Substitutions in a nanobody against a Xenorhabdus virulence-associated protein

The target is a virulence-associated protein from Xenorhabdus, possibly a single domain of it.

Target sequence: MTKRMPPHPECYISEEMVHLNMSLKELAQAMDVSPSTIWQLVEGRVAVTPAMAVRLSIALGSTAEMWLRLQEAYTAAIEK

Starting nanobody, numbered sequentially along the chain: QVQLVETGGGLVQPGGSLKLSCAASGSISSFYRMGWYRQAPGKQRELVATMILGSIEYSEDSVKGRFTISRDNAKNTVYLQMNSLKPEDTAVYYCNARLSPPDRREYWGQGTQVTVSS

Backbone model:
Amino acid sequence: MTKRMPPHPECYISEEMVHLNMSLKELAQAMDVSPSTIWQLVEGRVAVTPAMAVRLSIALGSTAEMWLRLQEAYTAAIEK
Amino acid sequence: QVQLVETGGGLVQPGGSLKLSCAASGSISSFYRMGWYRQAPGKQRELVATMILGSIEYSEDSVKGRFTISRDNAKNTVYLQMNSLKPEDTAVYYCNARLSPPDRREYWGQGTQVTVSS
């Protein structure tokens, strides 16, 4: 049985970090947040807030709206 | 069921080294994250070092530069090389792993004792 994977913001964040060859410390510096905050984010322990989406867009690219849309799709999927 | 089995703990003198291993067994999907936590007597369990995918590392500042985490994803095994050990590193060390999405289930080993004493 094959399940379609819902959008997982932490997976997109971690995959982009691998693509950019970016360490957790480097992302934390680029986003002006603690390394602990980035760790929780890539673990999926915290949601992508609007403020965090802006920081992600600056550091990793794309738009804040794209990052928020990924989070919203994930949240909707797990609430069902 | 997935079981995590730690090995490599023991008694060591200050300044010494140990290498911990943790192998996962059972019906196994890929792990998103594998890593190590520790708990000293009278303290809360704390993250020591962890690795997401094959390269994204996070470690506590107190062990940075002394401990090195690595993974062998083909064997579903995570390692912790512990150098320049201090008495403060004395704790039970627990292996921890989380399955790749969509599952996300988290597993813990039973722990292995590391004692650093003169």
């Amino acid at each position: 049985m094959t399940k379609r994977m819902p959008p997982h913001p932490e997976c997109y964040i971690s995959e982009e970090m691998v693509h950019l060859n970016m360490s957790l410390k480097e992302l934390a510096q680029a986003m002006d947040v603690s390394p602990s905050t980035i760790w929780q984010l890539v673990e999926g322990r915290v949601a992508v807030t609007p403020a965090m989406a802006v920081r992600l867009s600056i550091a990793l690219g794309s738009t804040a709206e794209m990052w928020l849309r990924l989070q919203e799709a994930y949240t909707a999927a797990i609430e069902k | 069921q997935v079981q995590l089995v730690e090995t490599g703990g023991g008694l060591v003198q200050p300044g010494g080294s140990l290498k911990l291993s943790c192998a996962a067994s059972g019906s196994i999907s890929s792990f998103y994250r594998m890593g190590w936590y520790r708990q000293a007597p009278g303290k809360q369990r704390e993250l020591v070092a962890t690795m997401i995918l094959g390269s994204i590392e996070y470690s506590e500042d107190s062990v940075k530069g002394r401990f090195t985490i690595s993974r062998d994803n083909a064997k579903n095994t995570v390692y912790l090389q512990m150098n320049s050990l201090k008495p403060e590193d004395t704790a039970v060390y627990y292996c921890n792993a989380r399955l790749s999405p969509p599952d996300r289930r988290e597993y813990w080993g039973q722990g292995t004792q590391v004692t650093v004493s003169s």

All structures and outcomes here come from computed predictions, and none has been measured experimentally.

Trial 1. With p.Leu53His in CDR2, predicted binding is essentially unchanged. Leucine rests against target Ser14, while histidine also hydrogen-bonds to it and reaches Val18. Elsewhere, binder Ile56 loses touch with Val18, and binder Arg98 loses its salt bridge to target Glu10. Gains and losses may cancel, and the starting design remains the current lead.

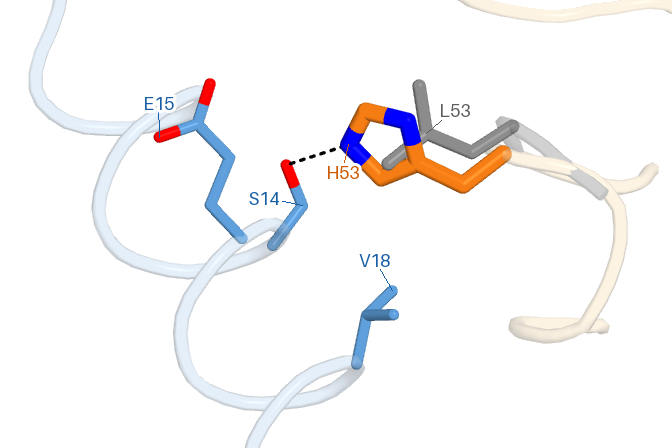
The p.Leu53His site, with the old side chain in gray, the new one in orange, and target Ser14, Glu15 and Val18 in blue. Each close-up shows one of several predicted models, with close polar atoms joined by dashes; some don't hold up in repeat predictions, and the text doesn't count them.

Trial 2. The CDR2 substitution p.Thr50Ile weakens predicted binding. Threonine lies against target Trp39, but the isoleucine variant has no reliably modelled pose. A larger, wholly nonpolar side chain might seem suited to a tryptophan, yet there may be too little room here. Thr50 stays.

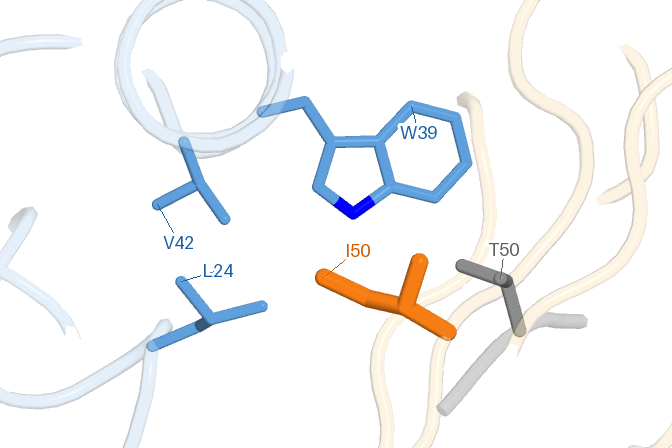
Binder p.Thr50Ile beside target Leu24, Trp39 and Val42.

Trial 3. For p.Leu53Ile, predicted binding is weaker. Leucine's contact with target Ser14 gives way to an uncertain placement of the whole nanobody. Isoleucine branches at its beta carbon, unlike leucine and the tolerated histidine, so bulk near the CDR2 backbone may be the difficulty. Leucine is kept.

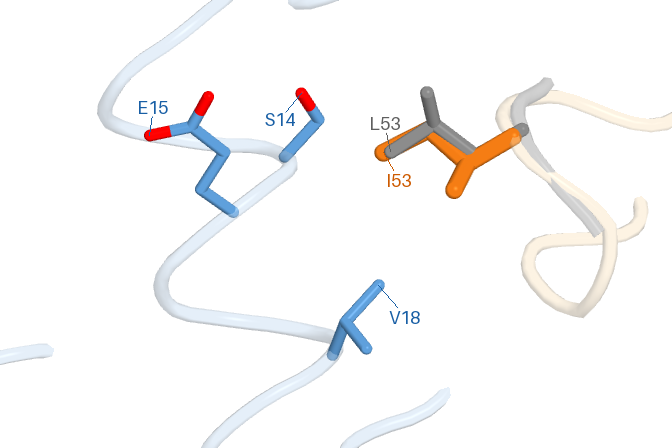
Binder p.Leu53Ile with target Ser14, Glu15 and Val18.

Trial 4. Combining p.Tyr58Phe in CDR2 with p.Arg98Tyr and p.Arg104Thr in CDR3 gives weaker predicted binding. In the current lead, Tyr58 covers target Leu24, Pro35, Ser36 and Trp39, both arginines pair with target Glu10, and Arg98 also engages Glu43. The variant cannot be placed with confidence and is dropped. Removing positive charge opposite these glutamates is a plausible cause, though no substitution is isolated.

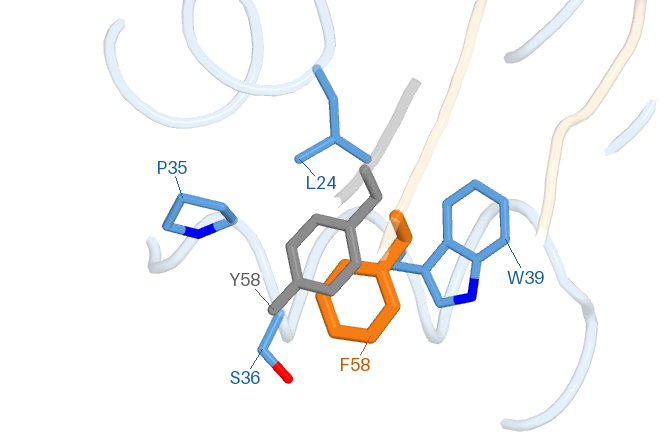
Binder p.Tyr58Phe among target Leu24, Pro35, Ser36 and Trp39.

Trial 5. After p.Tyr58Ser alone, predicted binding is weaker, and no dependable pose emerges. Serine retains a hydroxyl but is too short to span the target surface from Leu24 to Trp39. This suggests that the broad ring matters on this largely nonpolar patch, and tyrosine stays.

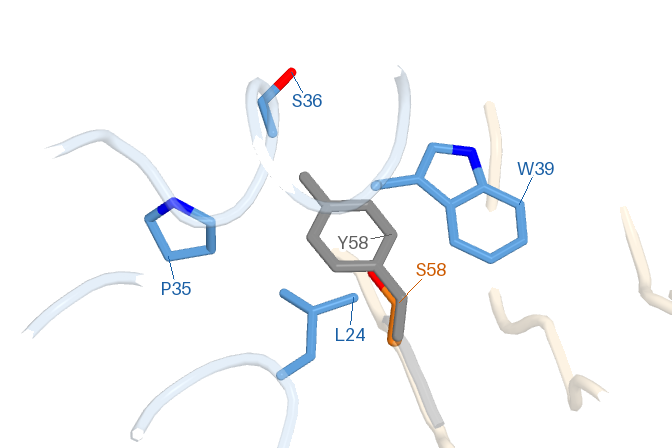
Binder p.Tyr58Ser, overlaid on the earlier design's pose, with target Leu24, Pro35, Ser36 and Trp39.

Trial 6. The CDR1 substitution p.Arg33Ser makes predicted binding much stronger. Arginine lies against target Trp39 and forms a salt bridge with Glu43, but also sits near the positive Arg45. Serine simply hydrogen-bonds to Glu43. Binder Tyr32 gains a hydrogen bond to the target's Glu10 backbone, and binder Ile52 shifts from Trp39 to Glu43. Relief of crowding and repulsion may explain the gain, even though binder Arg98 loses Glu10 and itself approaches Arg45. This variant becomes the current lead.

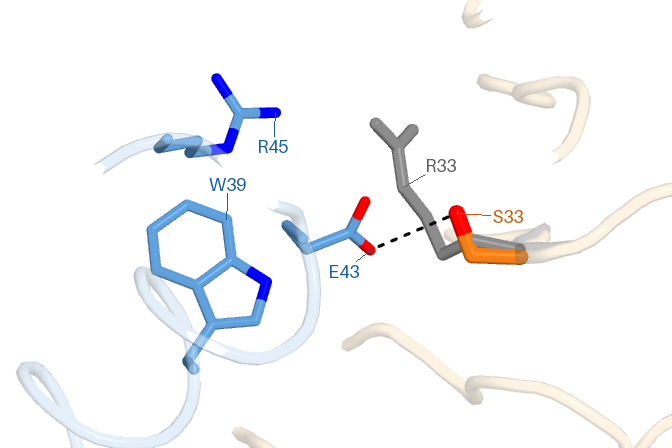
Binder p.Arg33Ser near target Trp39, Glu43 and Arg45.

Trial 7. With p.Tyr32Gly in CDR1, predicted binding weakens. Tyrosine hydrogen-bonds to target Ser14 and the backbones of Glu10 and Val42, while nestling against Ser14 and Val42. Glycine makes no lasting contact and probably loosens the loop too. The current lead keeps Tyr32.

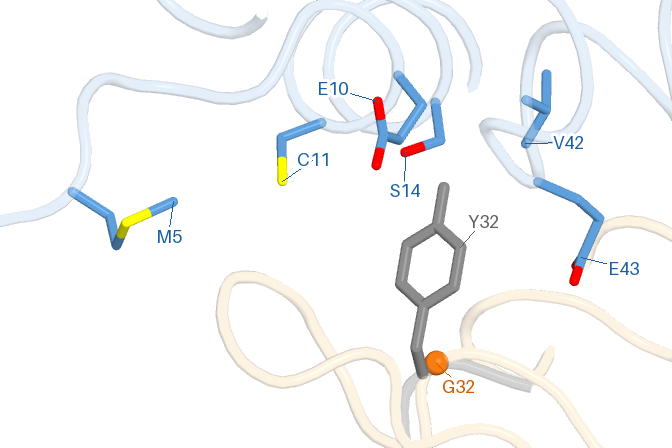
Binder p.Tyr32Gly with target residues including Glu10, Ser14 and Val42.

Trial 8. Tested alone, p.Arg98Tyr leaves predicted binding much weaker. Arginine holds target Glu43 by a salt bridge and a backbone hydrogen bond, whereas the tyrosine variant has no trustworthy pose. Pairing with the glutamate appears to outweigh any repulsion from target Arg45, so Arg98 is retained.

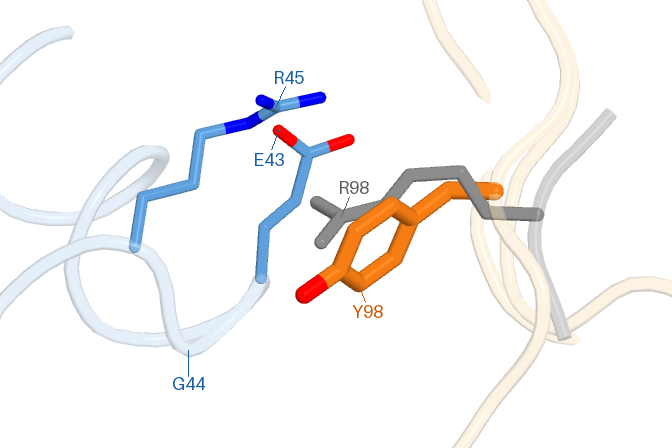
Binder p.Arg98Tyr next to target Glu43, Gly44 and Arg45.

Trial 9. Together, p.Met34Ile in CDR1 and p.Pro101Ser and p.Pro102Arg in CDR3 strengthen predicted binding. Neither residue at position 34 contacts the target consistently. Pro101 rests on target His8, Glu10 and Cys11; serine keeps Cys11 and forms a backbone-to-backbone hydrogen bond with His8, possibly using the amide hydrogen that proline lacks. Pro102 only grazes His8, while arginine lies along target Arg4 and Pro7 and hydrogen-bonds to the Met5 backbone, despite sharing Arg4's charge. Binder Arg98 also regains target Glu10. A closer fit to the target's N-terminal loop may be responsible, but credit cannot be divided. All three substitutions enter the current lead.

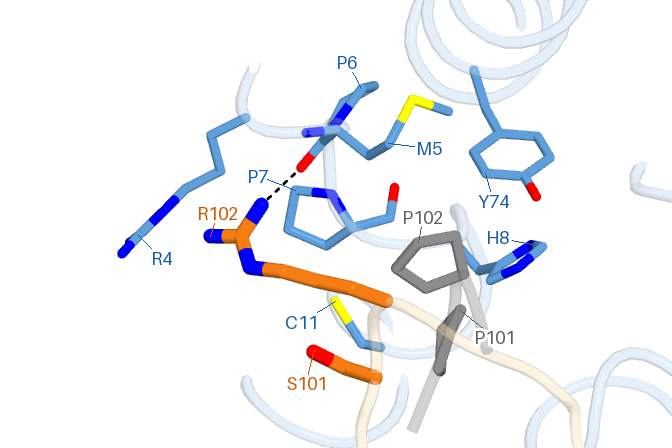
Binder p.Pro101Ser and p.Pro102Arg with target residues including Arg4, Met5, Pro7, His8 and Cys11.

Trial 10. The set p.Leu53Val, p.Arg98Phe and p.Arg102Asn yields much weaker predicted binding. The current lead has Leu53 against target Ser14, Glu15 and Val18, Arg98 paired with Glu10 and Glu43, and Arg102 along the target's N-terminal loop. The variant finds no convincing pose and is discarded. Beta branching at 53 and an aromatic at 98 both echo earlier setbacks, though individual effects are unresolved.

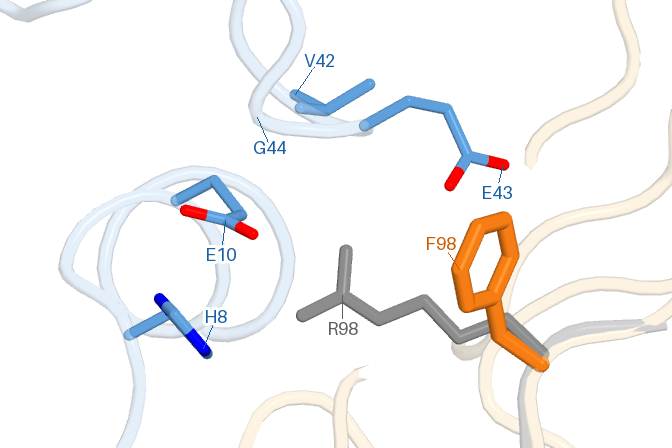
Binder p.Arg98Phe, superimposed on the earlier design's pose, with target residues including Glu10 and Glu43.

Trial 11. With p.Glu106Gln in CDR3, predicted binding is stronger. Glutamate forms a salt bridge with target Arg45, which glutamine merely brushes, so these contacts do not explain the gain. One possibility is that a neutral residue better suits the acidic surroundings, since Glu106 lies near target Glu43 in the starting design. Gln106 joins the current lead.

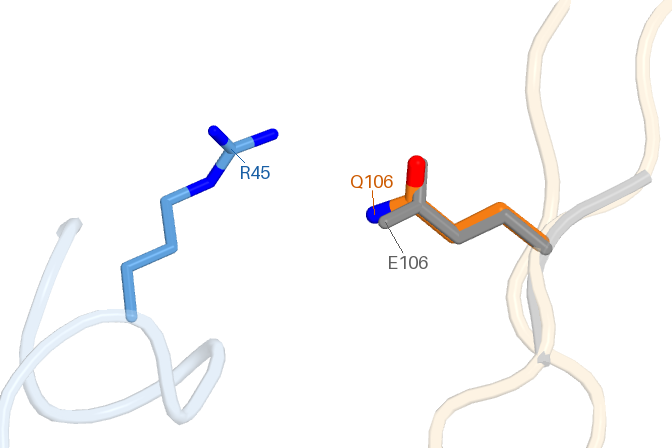
Binder p.Glu106Gln and target Arg45.

Trial 12. Predicted binding after p.Glu57Ile in CDR2 is weaker. Both side chains make only marginal contact with target Leu24, leaving the decline unexplained by the interface. Glu57 is kept.

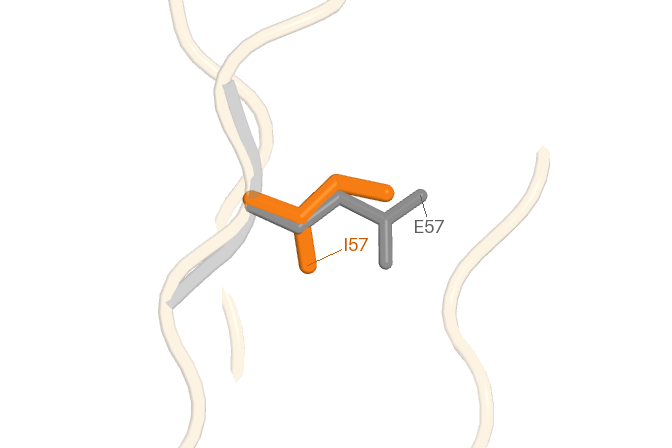
Binder p.Glu57Ile, with no target residue close enough to be drawn.

Trial 13. Two reversions, p.Ser33Arg and p.Ile34Met, together with p.Arg102Tyr, make predicted binding much weaker. Arg33 recovers its contact with target Trp39 and its salt bridge to Glu43, and binder Thr50 and Ile52 return to Trp39. Position 34 still has no persistent contact. Tyr102 lies on target Pro6 and Pro7 but lacks arginine's hydrogen bond to the Met5 backbone. Trial 6 makes Arg33 a likely contributor, without clearing the others. The current lead stands.

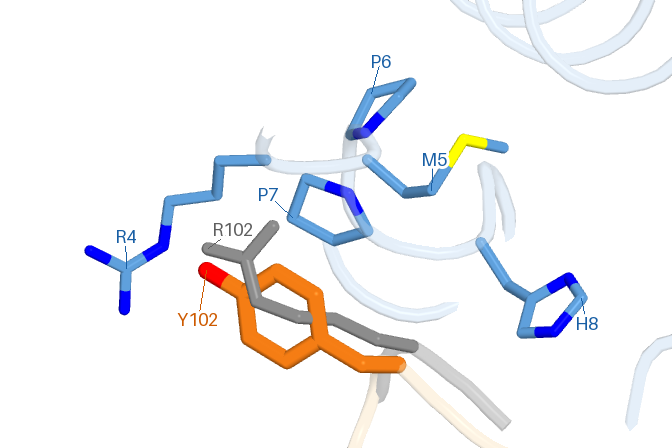
Binder p.Arg102Tyr beside target Arg4, Met5, Pro6, Pro7 and His8.

Trial 14. Shortening a CDR2 side chain through p.Ile56Val weakens predicted binding. Isoleucine touches target Ser14, Met17, Val18 and Leu24, whereas valine reaches only Met17. The extra carbon seems necessary to fill this mostly hydrophobic helical surface, and Ile56 stays.

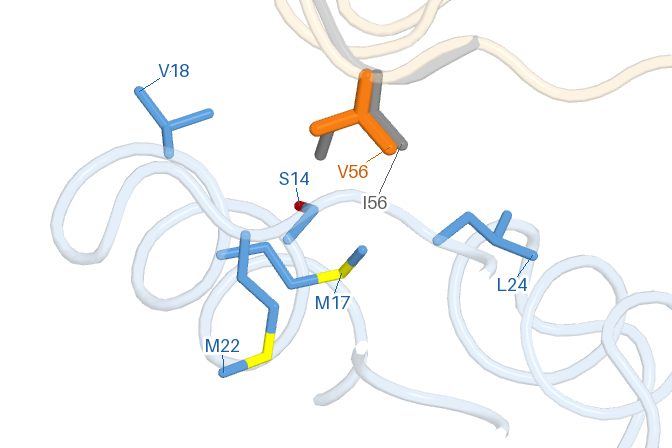
Binder p.Ile56Val with target Ser14, Met17, Val18, Met22 and Leu24.

Trial 15. For p.Ser33Val, predicted binding is much weaker. Serine's hydrogen bond to target Glu43 becomes a nonpolar contact, and binder Arg98 loses its salt bridge to the same glutamate. Taken with the arginine results, this suggests that position 33 needs to be both small and polar. Serine remains.

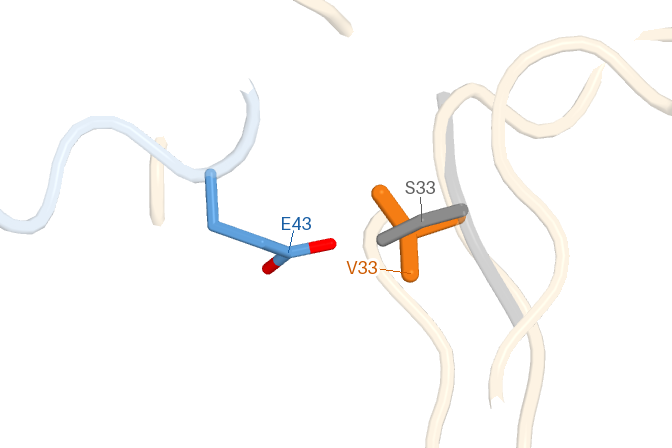
Binder p.Ser33Val against target Glu43.

Trial 16. With p.Tyr58Phe, p.Arg98Thr and p.Arg104Leu combined, predicted binding weakens sharply. Phenylalanine preserves tyrosine's contacts with target Leu24, Pro35, Ser36 and Trp39. Thr98 gives up the salt bridges to target Glu10 and Glu43, scarcely reaching the latter. Leu104 still touches target His8 but loses the hydrogen bond to it, the Gly44 contact and the Glu10 salt bridge. The lost arginines are the likelier cause, though this trial cannot separate the substitutions. None is carried forward.

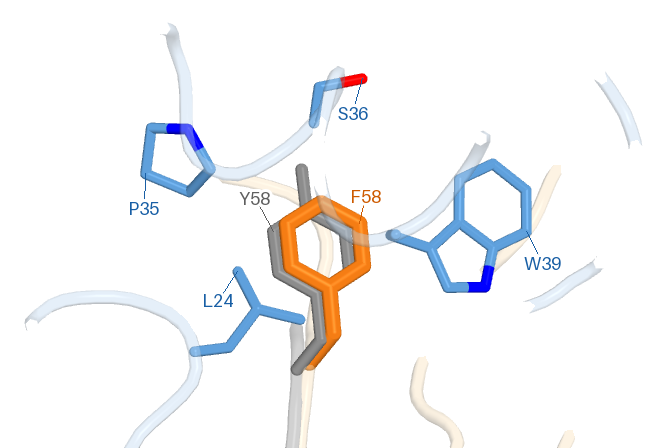
Binder p.Tyr58Phe facing target Leu24, Pro35, Ser36 and Trp39.

Trial 17. The substitution p.Tyr32Pro gives much weaker predicted binding. Tyrosine rests on target Cys11 and hydrogen-bonds to Ser14 and the Val42 backbone, while the proline variant's pose is unresolved. Like glycine, proline cannot supply those side-chain hydrogen bonds, and it may also distort CDR1. Tyr32 is retained.

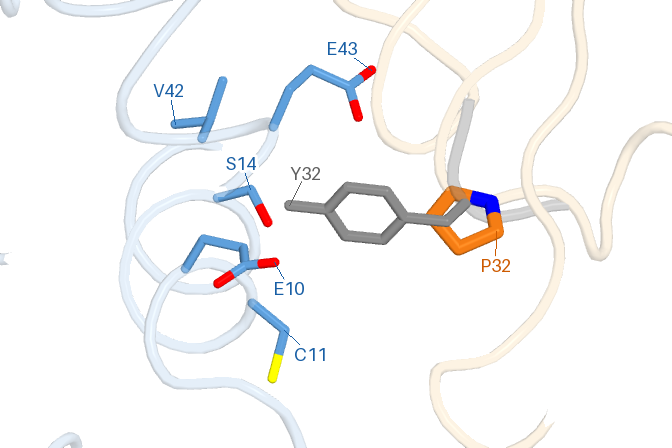
Binder p.Tyr32Pro, laid over the earlier design's pose, with target Glu10, Cys11, Ser14, Val42 and Glu43.

The best design overall comes from trial 11 and carries p.Arg33Ser, p.Met34Ile, p.Pro101Ser, p.Pro102Arg and p.Glu106Gln. Its predicted binding is much stronger than the starting design's, with moderate confidence in the modelled interface. Its framework also takes part, with Tyr37 hydrogen-bonding to target Arg45 and Leu47 lying against Trp39.

Final sequence: QVQLVETGGGLVQPGGSLKLSCAASGSISSFYSIGWYRQAPGKQRELVATMILGSIEYSEDSVKGRFTISRDNAKNTVYLQMNSLKPEDTAVYYCNARLSSRDRRQYWGQGTQVTVSS

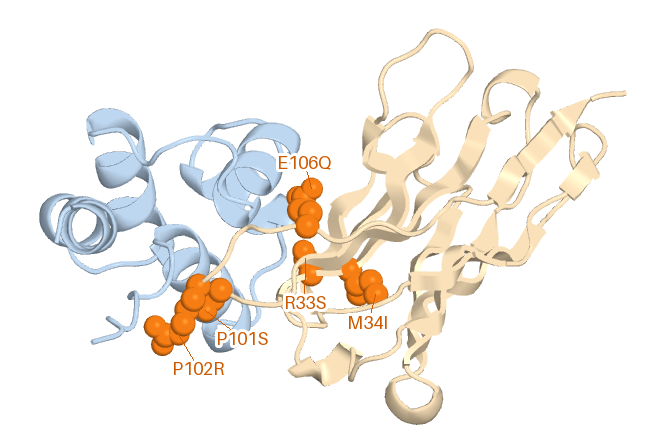
The whole final complex, with the target in pale blue, the binder in pale orange, and side chains that differ from the start as orange spheres.

Against this target, the predictions favor positive charge facing Glu10 and Glu43, supplied by binder Arg98 and probably helped by Arg104. Nearby, they favor a small hydrogen-bonding serine at binder position 33 and neutral glutamine over glutamate at 106. On the target's helices, they favor binder Tyr32 for reaching Ser14 and the Val42 backbone, the full length of Ile56 against Met17, Val18 and Leu24, and an aromatic ring at 58 across Pro35 and Trp39. Along the target's N-terminal loop, they favor backbone hydrogen bonding through binder Ser101 and Arg102, although these are tested only as a group with Ile34.

The predictions argue against removing binder Tyr32 or Arg98, shrinking 56 or 58, placing arginine or valine at 33, beta branching at 53, and isoleucine at 50 or 57. A salt bridge alone is no guarantee, since the substitutions kept at 33 and 106 each give one up and strengthen predicted binding.